The target was dUTPase from Clostridia: MLICDLFNIQRNIDSNISINENLNNYKITARKNLELHIKISDLANETKCYTYTNDSDLEIDEDIVLRKYISCFQQILSIGIDNKYDQVLEKIDVAPSDYCLSDQFLNLYIDINDLIISKSEDHFETLCEDFLSIGLQLGFEENKIINAFKEYAA

The starting design was an 83-residue minibinder: NNGPLTPAEQAEVRAIEAVLAVVVAEKVKALLKEQYLIDKGEEEPLTPAEQALYDATKAAIRVLRDLQKELLSRAMNVGDDDN

A model of the two together, with the target as the first chain:
């Protein structure tokens, strides 16, 4: 997936956001990381992948899942811009995962926390790869993700 | 739904958990070393030896992270007949 255009869109979105002047950059970074965990959990909740009881007839609203998926992606790209990874990453390889959806979400938390501990473009690229692979698992092909991202940014 | 794991399955879980603990500890050490080298490289260009160490540390983190993910999945699937 070519992501450079999505970074450009996200950068424009971020330039229009009013930041709380009482928070230093460290606190803003911490809040953005917490918000990413919240958004990932909200997406996971919408997919019902966490259910372990026998009474789950899963009613999934694909339109709500897609909106929450794009909200997660916006947060990921915003974190990438803050760390200047948008200056070195043009393409993210999208591949199917051998993990089931619930394991893919657990792997995403591992990727996020590794990026929090060590701010490496390699960890950010891994996070993006695993996030886009979840999109495939949800039935969202690259063009659907790109088109939805552009639509919801407008 | 046969209830709790067999004694053999319990031993398998404990063995996986013991290895997982070591893998996670080694990954955290490598992440901290990587961050130190990133911070150092922002002050001055890394020496060729430091760059080689940074590249090796990145490769080690990838291996340890993949192993962490695999071990976690295996622990959650103990008792399944997939092989």
């Amino acid at each position: 997936m070519l992501i450079c255009d999505l970074f450009n869109i996200q950068r424009n979105i971020d330039s229009n956001i009013s930041i709380n002047e009482n928070l230093n950059n460290y606190k803003i970074t911490a809040r953005k990381n917490l918000e990413l965990h919240i958004k990932i959990s909200d997406l996971a909740n919408e997919t019902k992948c966490y259910t372990y009881t026998n009474d789950s007839d899963l009613e999934i609203d694909e339109d709500i899942v897609l909106r929450k998926y794009i909200s997660c992606f916006q947060q990921i790209l915003s974190i990438g811009i803050d760390n200047k990874y948008d200056q070195v990453l043009e393409k993210i390889d999208v591949a199917p995962s051998d993990y089931c959806l619930s394991d893919q979400f657990l792997n995403l938390y591992i990727d996020i926390n590794d990026l929090i501990i060590s701010k490496s473009e390699d960890h950010f690229e891994t996070l993006c790869e695993d996030f886009l692979s979840i999109g495939l698992q949800l039935g969202f092909e690259e063009n659907k993700i790109i088109n939805a991202f552009k639509e919801y940014a407008a | 739904n046969n209830g709790p794991l067999t004694p053999a399955e319990q031993a398998e879980v404990r063995a996986i958990e013991a290895v997982l603990a070591v893998v996670v500890a080694e990954k955290v050490k490598a992440l901290l070393k990587e961050q130190y080298l990133i911070d150092k490289g922002e002050e001055e260009p890394l020496t060729p030896a430091e760059q080689a160490l940074y590249d090796a540390t990145k490769a080690a983190i990838r291996v340890l992270r993949d192993l962490q993910k695999e071990l976690l999945s295996r622990a959650m699937n103990v008792g399944d007949d997939d092989n």

All structures and binding changes described here were predicted by computer, not observed in experiments.

The first design put tryptophan in place of Gln35, on the binder's first helix, and methionine in place of Ser73, on its second. Gln35 had hydrogen-bonded to the target's Ser118 and Lys119, while Ser73 touched the target's Tyr99 and hydrogen-bonded to its Asp103. Compared with the starting design, predicted binding was judged far worse. No reliable bound structure emerged, and the loss could not be assigned to either replacement alone.

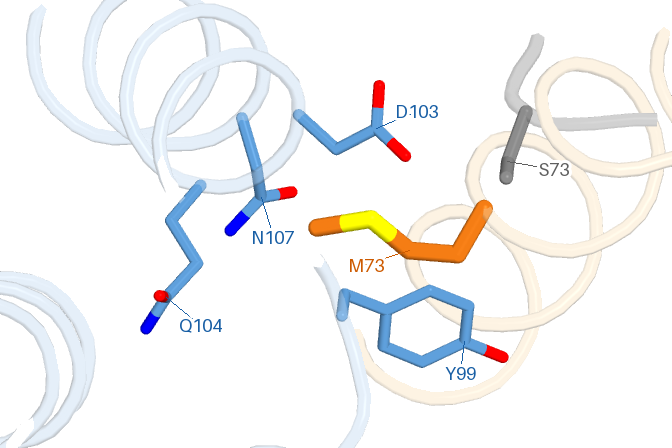
Methionine in place of Ser73, with the old side chain gray, the new one orange, and target residues Tyr99, Asp103, Gln104 and Asn107 blue. Here and below, any dashes link polar atoms that lie close in one sampled model; the text counts only contacts that most of the models share.

The next design, again built from the start, had arginine in place of Lys69. This second-helix lysine lay against the target's Asn107 and Ile110 and formed salt bridges with its Asp111 and Asp130. The replacement seemed to hurt modelled binding, and left the binder's placement uncertain. Since the charge was unchanged, arginine's broader tip may have fitted less well.

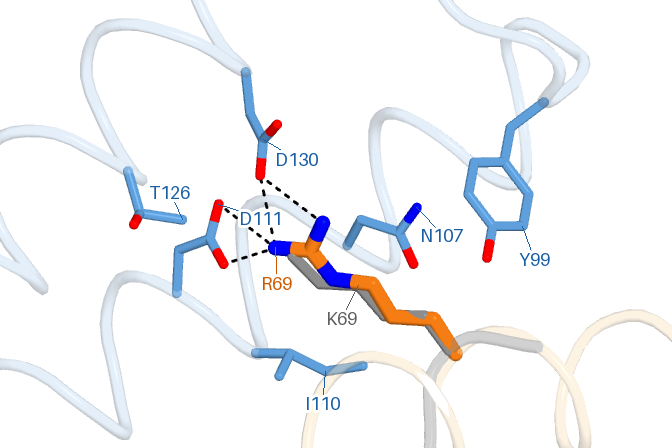
Arginine in place of Lys69, near target residues Asn107, Ile110, Asp111 and Asp130.

Histidine in place of Ser73 revisited the contact with the target's Tyr99 and Asp103. Against the running best, it roughly tied on predicted affinity and was not kept. Histidine touched the same tyrosine and hydrogen-bonded to the same aspartate, apparently doing serine's job without adding to it.

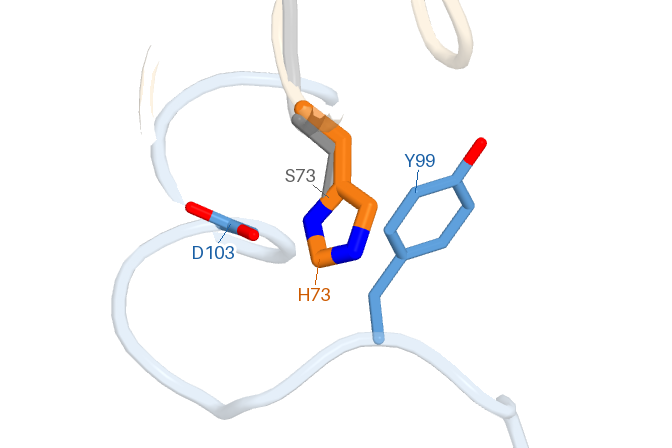
Histidine in place of Ser73, beside target residues Tyr99 and Asp103.

Histidine in place of Tyr54 changed a second-helix residue that only grazed the target's Ser120. With this replacement, the binder was expected to bind about equally well, and tyrosine stayed. Histidine made no lasting contact, which suggested that the original touch mattered little.

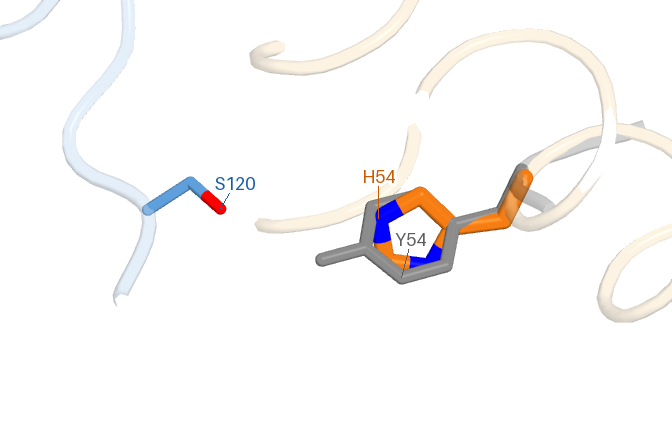
Histidine in place of Tyr54, with target residue Ser120.

On the first helix, histidine went in place of Lys27, which rested against the target's Asp114 in a salt bridge. This strongly disfavored binding in the prediction, and no dependable arrangement of the complex was found. Histidine is shorter than lysine and mostly uncharged at neutral pH, so it probably could not sustain the bridge.

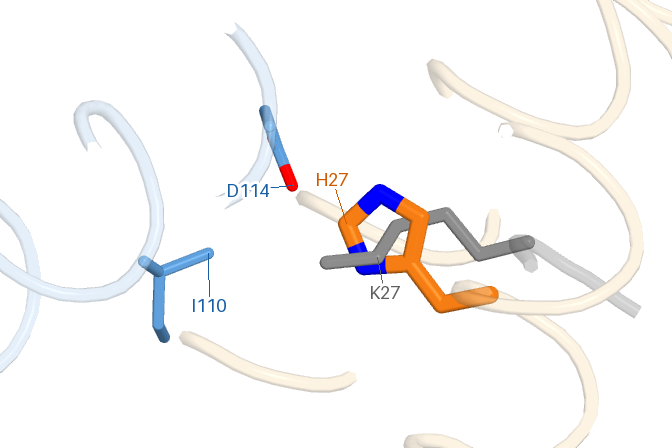
Histidine in place of Lys27, near target residues Ile110 and Asp114.

Phenylalanine in place of Ser73 offered another side chain to the target's Tyr99 and Asp103. Set beside the running best, its computed binding was judged worse. The new contacts could not be read with confidence. Unlike serine and histidine, phenylalanine has no side-chain hydrogen-bond donor, a plausible drawback beside an aspartate.

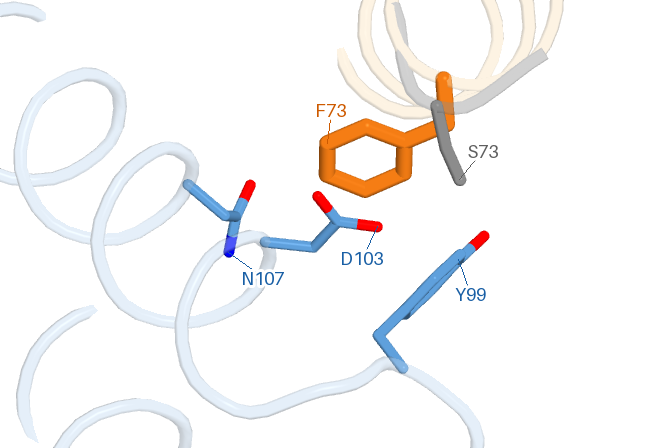
Phenylalanine in place of Ser73, with target residues Tyr99, Asp103 and Asn107.

Lysine in place of Arg62 came together with valine in place of Arg65, both on the second helix. Arg62 had formed a salt bridge with the target's Asp122. Arg65 had bridged to the target's Asp111 and Asp114, touched its Ile110, and hydrogen-bonded to its His123 and Thr126. The pair seemed to hurt predicted binding badly, leaving no trustworthy bound structure. Valine was the likelier culprit, having neither arginine's reach nor its charge, but it was never tested alone.

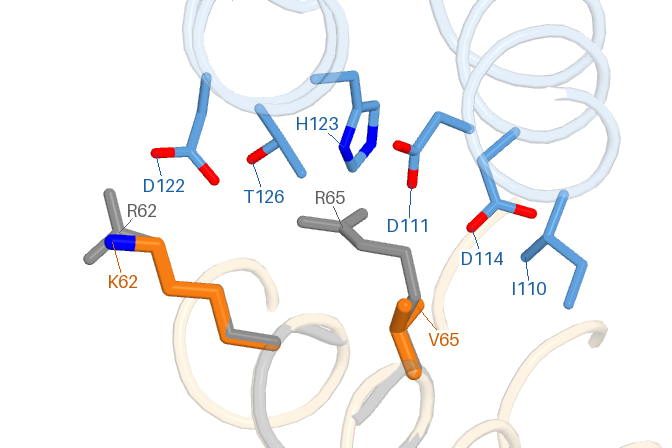
Valine in place of Arg65 and lysine in place of Arg62, laid onto the earlier design's pose near target residues Asp111, Asp114, Asp122 and Thr126.

Leucine in place of Gln35 altered only the residue that hydrogen-bonded to the target's loop at Ser118 and Lys119. Against the running best, this design lost heavily on predicted affinity, and its position on the target was unresolved. Leucine is close to glutamine in size but lacks the amide, so the bond to the backbone of the target's Lys119 was probably important. Losing that amide could also explain the earlier tryptophan design.

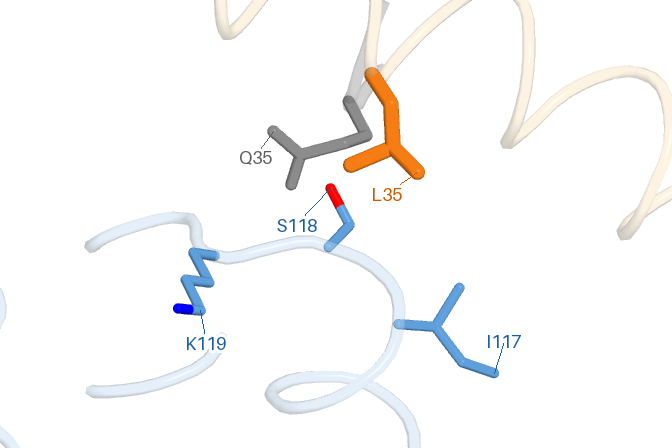
Leucine in place of Gln35, laid onto the earlier design's pose beside target residues Ile117, Ser118 and Lys119.

Toward the end of the second helix, arginine went in place of Met76, which leaned on the target's Leu106. With this replacement, the binder was predicted to bind better, and the design became the running best. Arg76 gave up the leucine contact and settled against the target's Asp103 in a salt bridge. On this acidic surface, a charge pair was apparently worth more than a small hydrophobic contact.

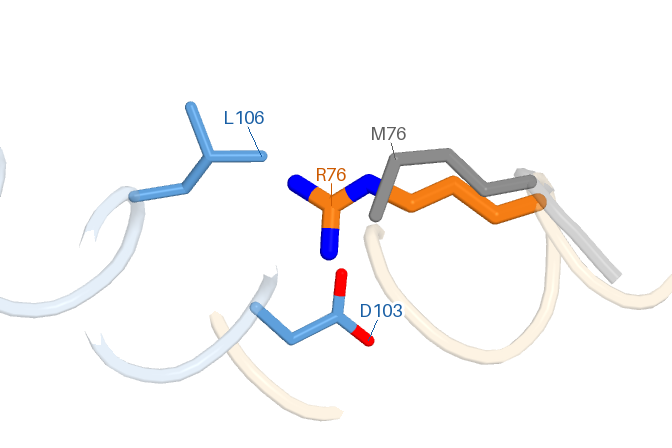
Arginine in place of Met76, with target residues Asp103 and Leu106.

With Arg76 carried forward, arginine went in place of Ser73, which by then touched only the target's Tyr99. The replacement favored modelled binding and joined the running best. Arg73 kept the tyrosine contact and reached the target's Asp98, making a salt bridge and a hydrogen bond to its backbone. Length combined with positive charge probably offered what histidine and phenylalanine had not, although those were tried before Arg76 was present.

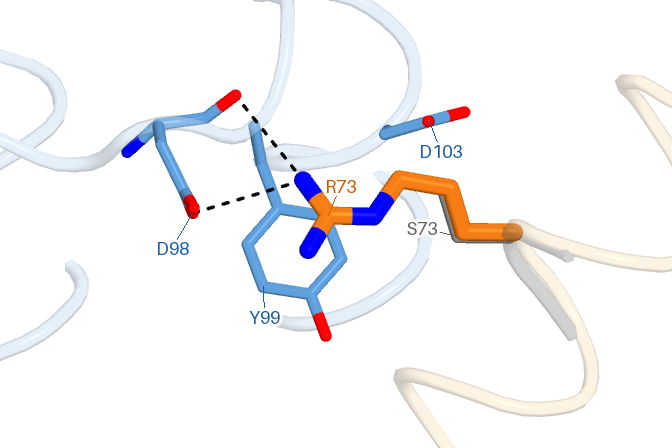
Arginine in place of Ser73, with target residues Asp98, Tyr99 and Asp103.

Glycine in place of Asn1 changed the binder's N-terminal loop, which had no persistent contact with the target. Predicted binding was judged about equivalent to that of the running best, so asparagine remained. Glycine made no steady contact either, as might be expected away from the interface.

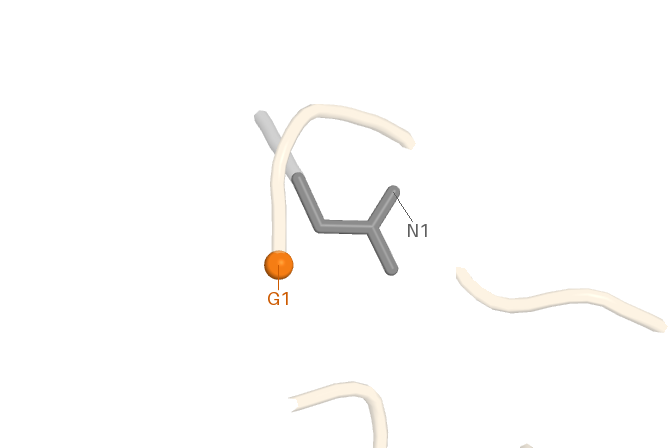
Glycine in place of Asn1, with no target residue close enough to draw.

Arginine in place of Ala11 was paired with alanine in place of Gly41, at first-helix positions that did not engage the target. Together they seemed to help computed binding, and both were carried forward. Neither new residue held a contact with the target, so contacts did not explain the gain. Alanine might have steadied the helix, or arginine added distant attraction to the acidic surface, but their effects were not separated.

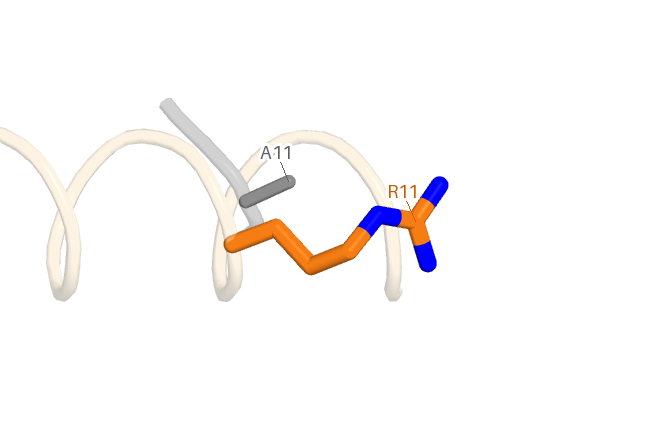
Arginine in place of Ala11, with no target residue near enough to show.

Another design had serine in place of Glu34 and leucine in place of Lys69. Glu34, on the first helix, had hydrogen-bonded to the target's Ser118, Ser120 and His123, while Lys69 paired with the target's Asp111 and Asp130. Against the running best, the design lost by a wide margin on predicted affinity.

Ser34 kept only the bond to the target's Ser118. Leu69 still touched the target's Asn107 and Ile110 but could form no salt bridges. Other binder residues shifted too: Arg65 traded the target's Asp114 for its Asp130, and Lys27 and Gln35 each lost a contact. Weakening polar interactions on both helices likely caused the drop, in unknown shares.

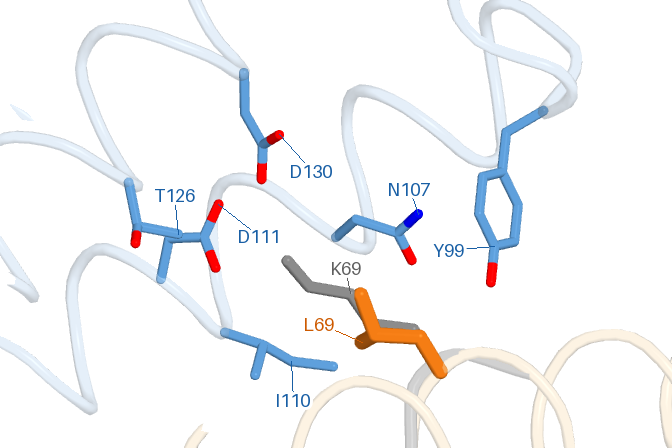
Leucine in place of Lys69, near target residues Asn107, Ile110, Asp111 and Asp130.

Arginine in place of Lys69 then returned on the updated running best, where the lysine still bridged the target's Asp111 and Asp130 and lay along its Asn107 and Ile110. With this replacement, the binder was expected to bind worse. Arginine preserved the salt bridges but lost the isoleucine contact. Taken with the leucine design, this suggested that the site needed both lysine's charge and the fit of its slender chain.

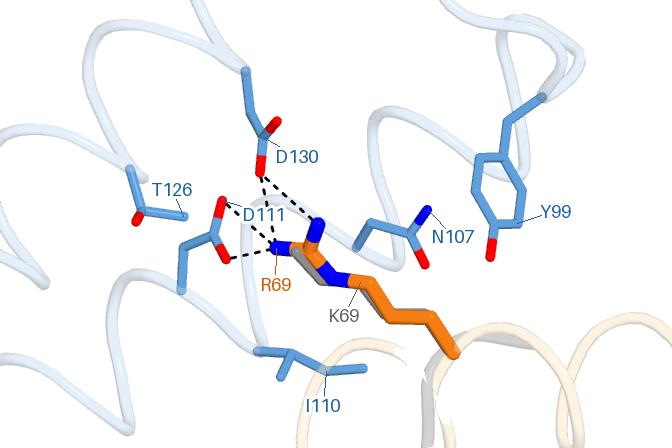
Arginine in place of Lys69, with target residues Asn107, Ile110, Asp111 and Asp130.

Asparagine in place of Ile61 and tryptophan in place of Asp66 both fell on the second helix. Ile61 had rested on the target's His123, and Asp66 only brushed the target's Tyr99. The combination disfavored predicted binding. Each new residue kept its predecessor's contact, but the binder's Arg65 switched from the target's Asp114 to its Asp122, and the binder's Gln35 lost its backbone hydrogen bond to the target's Ser118. The cost may therefore have been indirect, and neither replacement could be singled out.

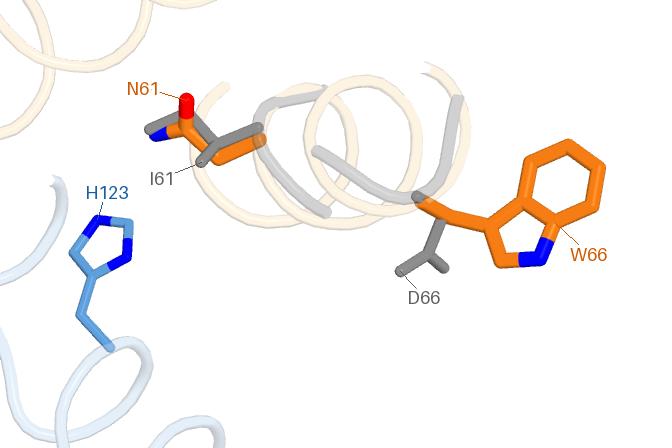
Asparagine in place of Ile61 and tryptophan in place of Asp66, with target residue His123.

Lysine in place of Leu31 was combined with tyrosine in place of Arg62. From the first helix, Leu31 had nestled among the target's Asp114, Ile117, Ser118 and His123, while Arg62 paired with the target's Asp122. Compared with the running best, modelled binding was judged far worse.

Lys31 gained a salt bridge to the target's Asp114 but let go of its Ile117, and Tyr62 found no stable partner. The binder's Lys27 and Gln35 lost contacts, and its Glu34 ended up near the like-charged Asp122 of the target. The new charge pair apparently could not repay these combined losses.

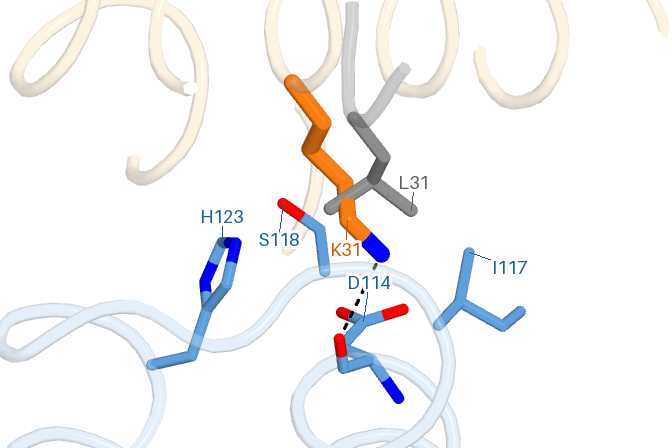
Lysine in place of Leu31, among target residues Asp114, Ile117, Ser118 and His123.

Valine in place of Arg76 changed the residue paired with the target's Asp103. This seemed to hurt predicted binding. Short and uncharged, valine made no sustained contact, supporting the idea that arginine's advantage over methionine came from its salt bridge.

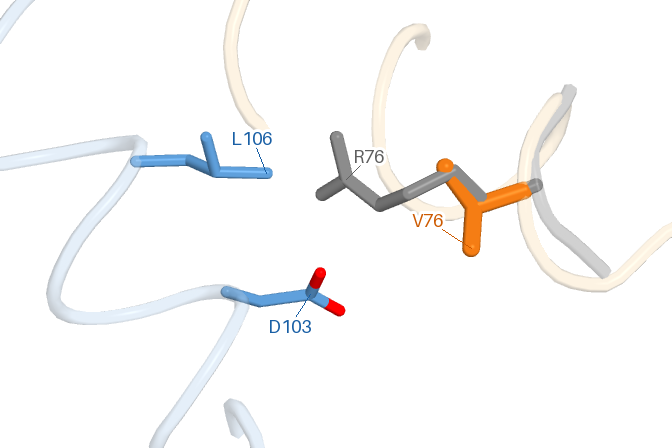
Valine in place of Arg76, with target residues Asp103 and Leu106.

Alanine in place of Leu67 shortened a second-helix side chain with no regular target contact. Against the running best, it roughly tied on computed affinity and was not adopted. Alanine also stayed out of the interface, which probably explained the indifference.

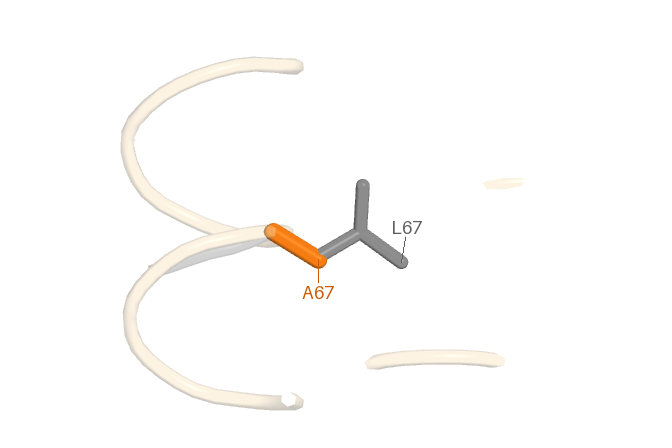
Alanine in place of Leu67, with no target residue within drawing range.

The best design overall carried arginine in place of Ala11, Ser73 and Met76, and alanine in place of Gly41. It had a confidently modelled interface and was predicted to bind far better than the start.

Its sequence was: NNGPLTPAEQREVRAIEAVLAVVVAEKVKALLKEQYLIDKAEEEPLTPAEQALYDATKAAIRVLRDLQKELLRRARNVGDDDN

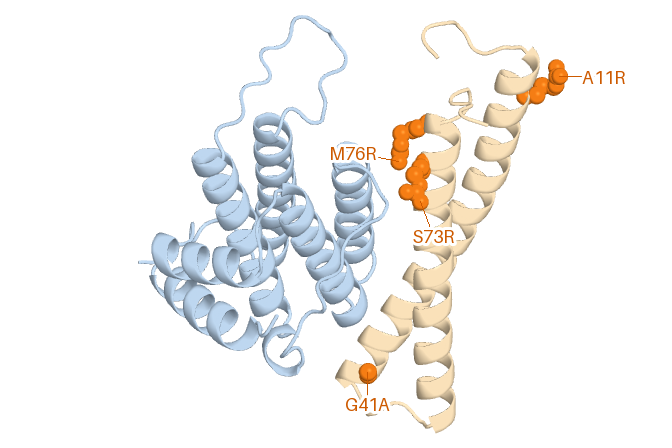
The whole final complex, with the target pale blue, the binder pale orange, and side chains that differ from the start shown as orange spheres.

For this target, the predictions favored long, positively charged side chains placed to meet its aspartates. In the final complex, binder Lys27 paired with target Asp114, binder Arg62 with target Asp122, binder Arg65 with target Asp111 and Asp114, and binder Lys69 with target Asp111 and Asp130. Binder Arg76 extended the pattern to target Asp103. Binder Arg73 lay against the target's Tyr99 and hydrogen-bonded to the backbone of its Asp98, though the earlier salt bridge there was absent from the final model.

Around the target's Ile117 to His123, the favored design used a different chemistry: the binder's Glu34 and Gln35 supplied hydrogen bonds, while its Leu31, Ile38 and Ile61 supplied nonpolar packing. Of these, only Gln35 was tested alone. Away from the interface, the binder's Arg11 and Ala41 were favored as a pair, for reasons that remained unclear.

The predictions argued against shortening and neutralizing the binder's salt-bridging residues, losing the amide at position 35, or putting phenylalanine at position 73. Positive charge also had to come in a shape that suited the site: arginine was favored at binder positions 73 and 76, but lysine was preferred at 69.